Researcher: The target is the broad specificity phosphatase PhoE from Hyphomicrobiales: MTIRLHLLCAASTPSMRFIGFPADEALDPPGRNSLTRLSGRLPRFDAVLRSPALSAAQTAEGLDLEAAPETSLRDCDFGRWSGRTFEEIQTQDAEALVQWISDPHAAPHGGESFADVHRRVGAWMEDLLARSGAILAITHPTIVRAAIAYAIGAGPDAFRRIDVAPLGRAVFSGVGGWTFRALVPAKATD

The starting minibinder is: SETEERLSEIEAEVAALLKEGAKRAGPKAEKKLPVLEYAFRQALPMADSDDEETIKDSLNRIKRLVRLFFGDNEDYKKIAALLDEYAKVRRS

Here is the predicted structure of the unmutated complex.
Amino acid sequence: MTIRLHLLCAASTPSMRFIGFPADEALDPPGRNSLTRLSGRLPRFDAVLRSPALSAAQTAEGLDLEAAPETSLRDCDFGRWSGRTFEEIQTQDAEALVQWISDPHAAPHGGESFADVHRRVGAWMEDLLARSGAILAITHPTIVRAAIAYAIGAGPDAFRRIDVAPLGRAVFSGVGGWTFRALVPAKATD
Amino acid sequence: SETEERLSEIEAEVAALLKEGAKRAGPKAEKKLPVLEYAFRQALPMADSDDEETIKDSLNRIKRLVRLFFGDNEDYKKIAALLDEYAKVRRS
Repeated sequence: MTIRLHLLCAASTPSMRFIGFPADEALDPPGRNSLTRLSGRLPRFDAVLRSPALSAAQTAEGLDLEAAPETSLRDCDFGRWSGRTFEEIQTQDAEALVQWISDPHAAPHGGESFADVHRRVGAWMEDLLARSGAILAITHPTIVRAAIAYAIGAGPDAFRRIDVAPLGRAVFSGVGGWTFRALVPAKATD
Repeated sequence: SETEERLSEIEAEVAALLKEGAKRAGPKAEKKLPVLEYAFRQALPMADSDDEETIKDSLNRIKRLVRLFFGDNEDYKKIAALLDEYAKVRRS
């Protein structure tokens, strides 16, 4: 039996417009405007899930989707760095930022490491293999990176080799295991 | 297209200058190169936005970070000019 999983990155927020560590924020105007371009272009789904974050809720609302919250889809907890820019952290604690970039097991901010996220998302994806049908899950770039890494058998090191933008959509097939099929940009071509 | 090719060339030139500039600036800068590379990689998806302010904000954040590491040296000036060109080519 097969499950088809689509992970959709929430639309942009103010902290995503600046290079940094996103906080739980409302969508900004570019994020809201981008939803109108995506509306009506998504396939049909048997169920829609979302991160509990405000940005994911507003993304679902902007797409006229009824989405159930799923705690496993929450963004990475960036601890003390939440809402801060790379420039701010570089100025305040440059060695911690280098550590965080270089070691996927490090959490100098006091929140979740990338390894923690990889494990959380992987466990959630394994639980989904018992299901069937098409599922849309609205979440965050870091979560989508973790899902892609997990599906291809890569560890948390791989996350920094994967670029995912707001409203980017990762597509997976589950048949006794996960296959990553595609990363579809928000501005898809015919 | 010529636009996509030029954008790709700029990305490659910036990446090369980040690496070579860090080598020229010494061991402390080389240790911090992963921060610059990560920030540059994260800015590019936002620079694909249709929103001009988002493009400018992302690229200016990178220029500030490069300046923090390199100062006003020749490597910084070359990178800043390439990022300015990136914004212009992206708008065309």

Modeller: All the structures and binding outcomes here are computed rather than measured.

Researcher: The first mutant combines A39L and I62K. Binder A39 rests against target F86, and I62 against target I19. Is it an upgrade or a downgrade?

Modeller: A predicted downgrade, so the start remains the current lead. L39 still meets target F86, but K62 has no stable partner, and contacts with target P166 and P30 disappear. Lysine may suit hydrophobic I19 poorly, though either substitution could be responsible.

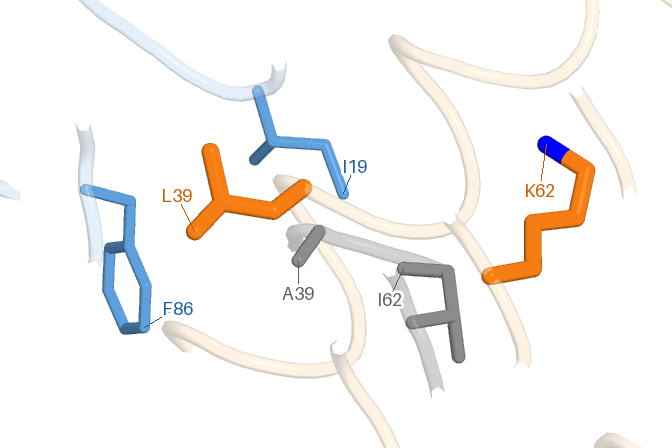
A39L and I62K are shown with old side chains in gray, new ones in orange, and target I19 and F86 in blue. Here and below, any dashes link polar atoms that lie close in one sampled model; a bond that most other predictions lack is treated as absent in the text.

Researcher: Binder Q42 grazes target D163, while E53 has no lasting contact. Is binding up, down or flat after Q42R with E53M?

Modeller: Flat in the prediction, so neither is kept. R42 forms a salt bridge with target D163 but sits near positively charged target R145, and these effects may cancel. M53 stays unengaged, and binder D57 loses its bridge to target R17.

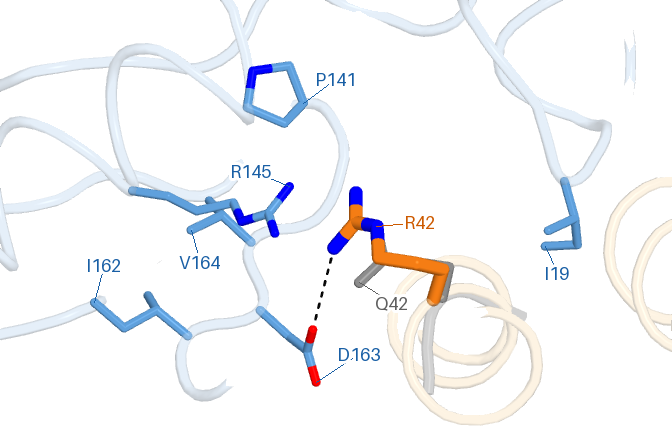
Q42R is shown with target residues including R145 and D163.

Researcher: Binder Y38 lies against target F86, W100, I101 and R160 and hydrogen-bonds to R145. Binder A39 also touches F86. What would you expect from Y38I with A39G?

Modeller: Expect much weaker binding. No reliable bound arrangement emerges, so there are no new contacts to interpret. Losing the ring could cost packing, and glycine could loosen the binder's second helix.

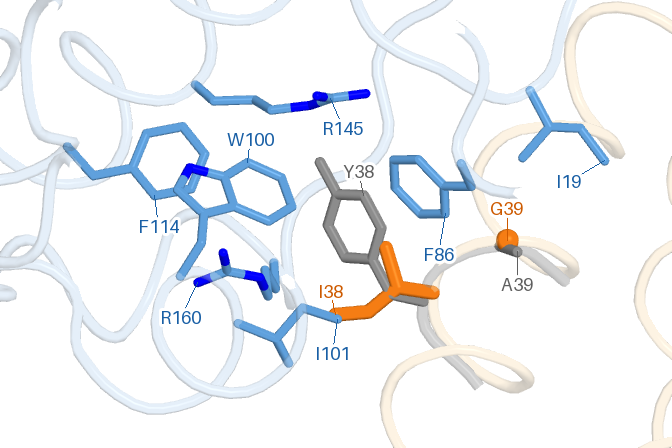
Y38I and A39G are shown with target residues including F86, W100 and R145.

Researcher: Binder V35 nestles against target F86, L97 and V98, sharing F86 with binder A39. Does V35F with A39M make a poorer binder than the current lead?

Modeller: Yes, it is predicted to be poorer, and its placement is uncertain. Both side chains remain hydrophobic but grow, so crowding around target F86 is plausible.

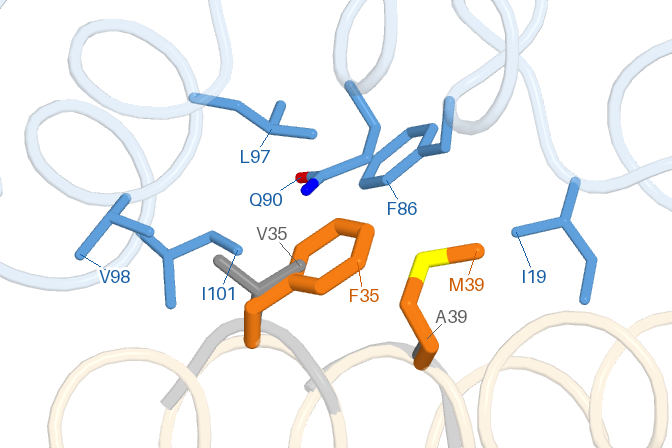
V35F and A39M are shown with target residues including F86, L97 and V98.

Researcher: Is K31L with A39Q an upgrade or a downgrade? Binder K31 only brushes target V98, while A39 leans on target F86.

Modeller: A large predicted downgrade, without a dependable bound structure. Glutamine may be too long and polar beside F86, but its effect cannot be separated from that of K31L.

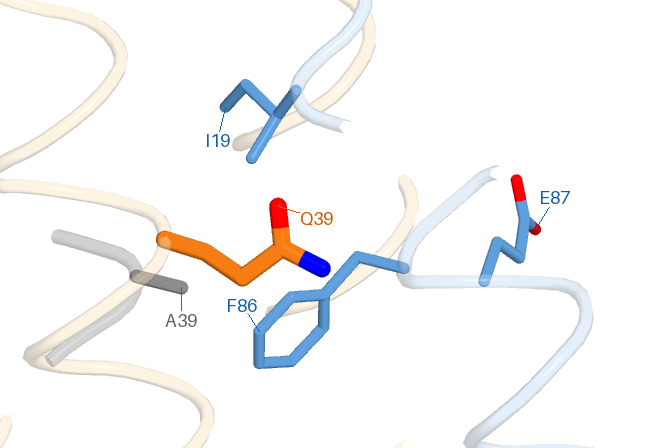
A39Q is shown with target I19, F86 and E87.

Researcher: Binder V35 contacts target F86, L97 and V98, and M46 contacts target R17 and P166. Up, down or flat after V35M with M46S?

Modeller: Predicted binding goes down, and how this mutant docks is unclear. Methionine might fit poorly in valine's compact space, or serine might give up useful packing at 46.

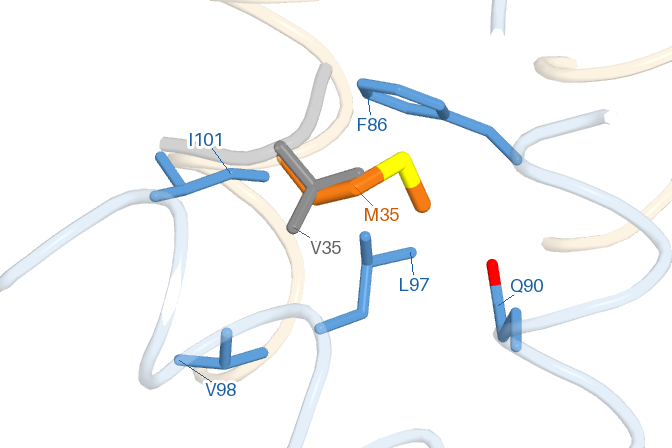
V35M is shown with target residues including F86, L97 and V98.

Researcher: What would you expect from K32L with Y38V? Binder K32 skims target Q90, A94 and V98, while Y38 spans target F86, W100, I101 and R160 and bonds to R145.

Modeller: Expect roughly unchanged binding, so the start stays. V38 retains only target F86, but L32 settles on target V98. Binder P34 gains target I101, and Q42 hydrogen-bonds to the backbone of target G20. These gains may offset the missing ring.

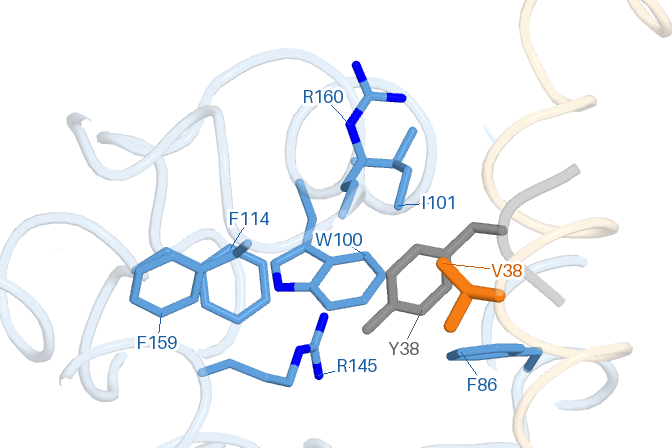
Y38V is shown with target residues including F86, W100 and I101.

Researcher: Binder P45, in the second helix, sits against target A165. Is the P45I mutant a poorer binder than the current lead?

Modeller: No, it is predicted to be far better and becomes the current lead. I45 covers target D163 as well as A165. Binder D48 gains a salt bridge to target K187, and binder P34 and L65 reach target I101 and Q90 respectively, although I62 leaves target I19. Isoleucine probably helps by adding packing surface and restoring the backbone hydrogen-bond donor that proline lacks.

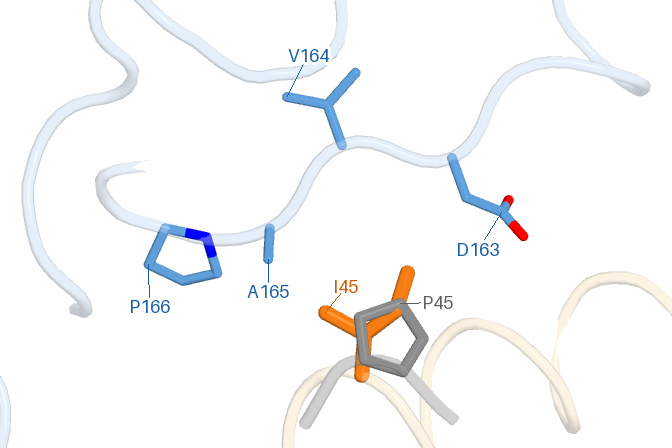
P45I is shown with target D163, V164, A165 and P166.

Researcher: Binder K32 now rests on target V98, while R91, in the fourth helix, has no stable target contact. Is K32S with R91I an upgrade or a downgrade?

Modeller: A predicted upgrade, and both carry forward. S32 only grazes target Q90 and V98, and I91 remains unengaged, so the contacts do not explain the gain.

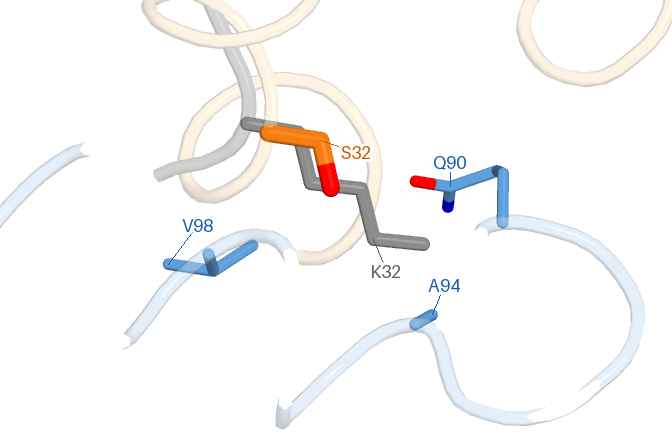
K32S is shown with target Q90, A94 and V98.

Researcher: Binder M46 touches target M16 and P166. R61, in the binder's third helix, lies on target F18 and I19 and forms a salt bridge with E87. Up, down or flat after M46Q with R61A?

Modeller: Flat, as modelled, so the current lead stands. Q46 keeps only target M16, and A61 only target F18. New contacts may compensate: binder V35 meets target F86, while binder D57 packing and an S58 backbone hydrogen bond engage target R17.

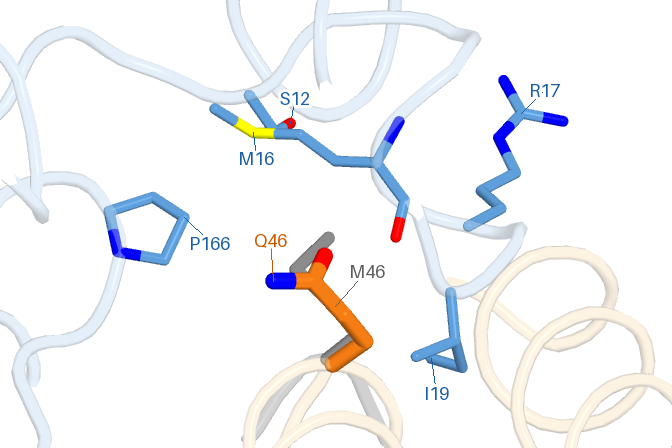
M46Q is shown with target residues including M16 and P166.

Researcher: With binder A39 against target F86, and M46 against target M16 and P166, what should A39F with M46V do?

Modeller: Expect weaker binding. F39 reaches target F86, L97 and W100, and V46 meets target M16, R17 and I19. However, binder P34, Y38 and A43 lose their packing against target I101, R145 and I19 respectively. The new side chains may disturb how the helix sits.

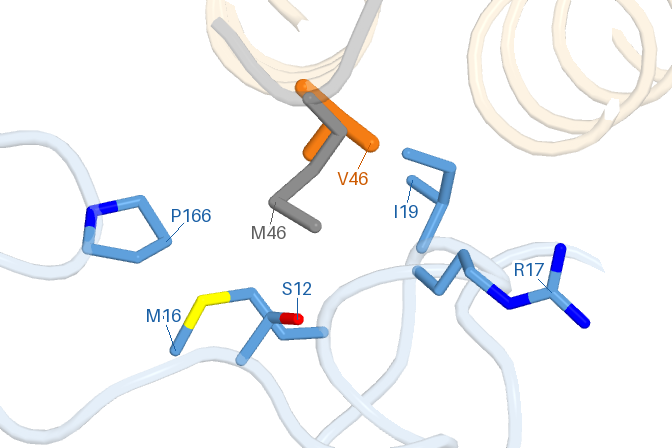
M46V is shown with target residues including M16, R17 and I19.

Researcher: Binder S32 lightly contacts target Q90 and V98, and T54 rests against target R17. Does S32Y with T54D make a poorer binder?

Modeller: Yes, according to the prediction. Y32 lies on target A94 and V98, D54 bridges to target R17, and binder K31 to target E95. But binder D57 and R61 lose their salt bridges to target R17 and E87, and L65 leaves target Q90. The new interactions may compete with existing ones.

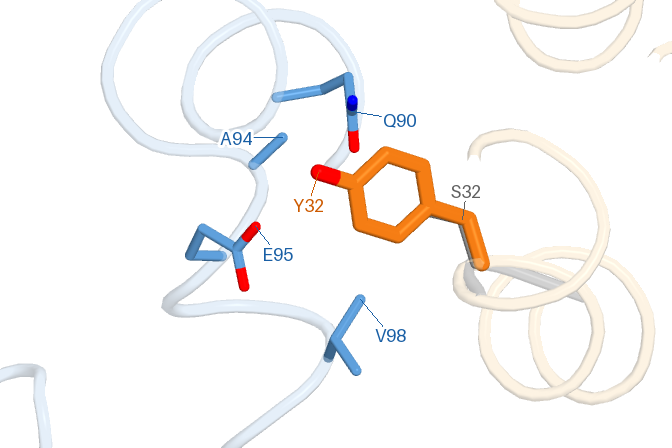
S32Y is shown with target Q90, A94, E95 and V98.

Researcher: Binder V35 sits among target L97, V98 and I101, while E53 hardly reaches target R17. Is V35E with E53G an upgrade or a downgrade?

Modeller: A large predicted downgrade. The binder shifts, with E35 touching target F86 and I101 and bridging to R160, while G53 has no stable contact. Binder Y38 loses target F86 and W100. A charge probably suits this hydrophobic patch badly, though glycine may also weaken the third helix.

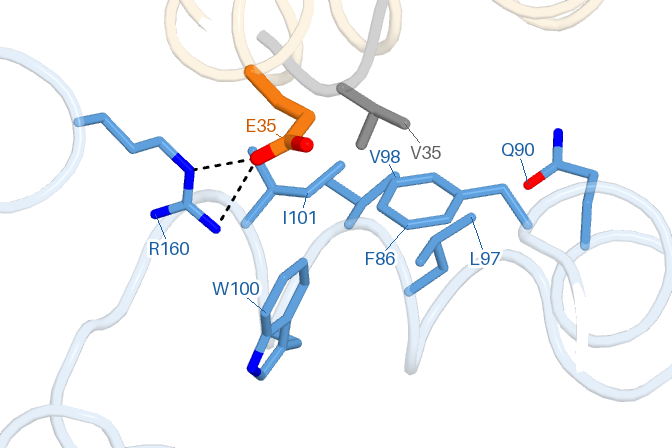
V35E is shown with target residues including F86, L97, I101 and R160.

Researcher: Up, down or flat after R61A with F69I? Binder R61 contacts target F18, I19 and E87, and F69 leans on target Q90.

Modeller: Predicted binding goes up, making this the current lead. A61 keeps target F18 and I19 without the E87 bridge, and I69 keeps target Q90. Binder S32 gains a hydrogen bond to Q90 and D57 settles against target R17, while P34 leaves target I101. Smaller side chains may let the third helix seat better, but neither substitution appears alone.

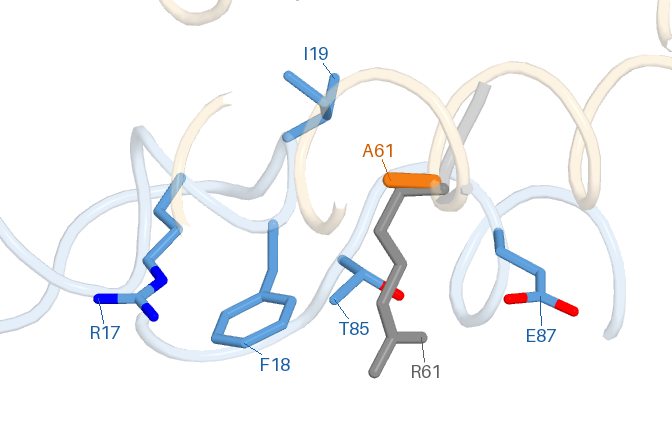
R61A is shown with target residues including F18, I19 and E87.

Researcher: Binder Q42 now lies against target I19, and S49, in a binder loop, brushes target K187. What would you expect from Q42I with S49N?

Modeller: Expect about the same binding, so neither is kept. I42 still meets target I19, N49 finds no lasting partner, and binder V35 and A43 lose target I101 and I19 respectively. Any hydrophobic gain may be offset by those losses.

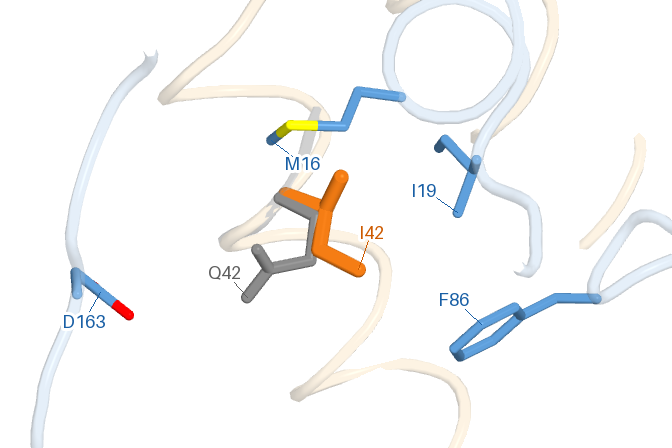
Q42I is shown with target M16, I19, F86 and D163.

Researcher: Which design is best overall?

Modeller: The one carrying K32S, P45I, R61A, F69I and R91I. It has a confidently modelled interface and is predicted to bind far better than the start: SETEERLSEIEAEVAALLKEGAKRAGPKAEKSLPVLEYAFRQALIMADSDDEETIKDSLNAIKRLVRLIFGDNEDYKKIAALLDEYAKVRIS

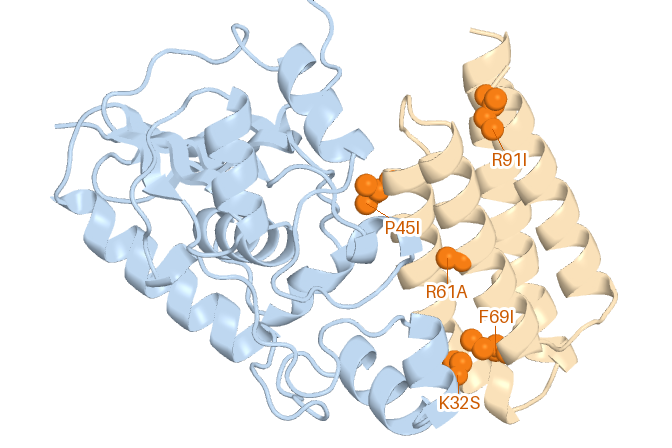
The final complex shows the target in pale blue and the binder in pale orange, with side chains that differ from the start as orange spheres.

Researcher: What does this target want from a binder?

Modeller: The predictions favor close hydrophobic packing from the binder's second helix. Isoleucine at 45, against target D163 and A165, has the clearest support. Valine at 35 suits target L97, V98 and I101, and alanine at 39 suits target F86. Binder Y38 covers target F86 and W100, and M46 covers target M16 and P166, although each is replaceable in one paired mutant.

On the third helix, they favor alanine at 61 against target F18 and I19, together with isoleucine at 69 against target Q90. Polar contacts complete the interface: binder S32 with target Q90, R41 with target D163, D48 and D50 with target K187, D57 with target R17, and R64 with target E87.

They disfavor proline at 45 and, on the evidence of paired substitutions only, extra bulk or negative charge at 35 and replacing alanine at 39. They also argue against adding salt bridges or aromatic contacts at the cost of existing interactions.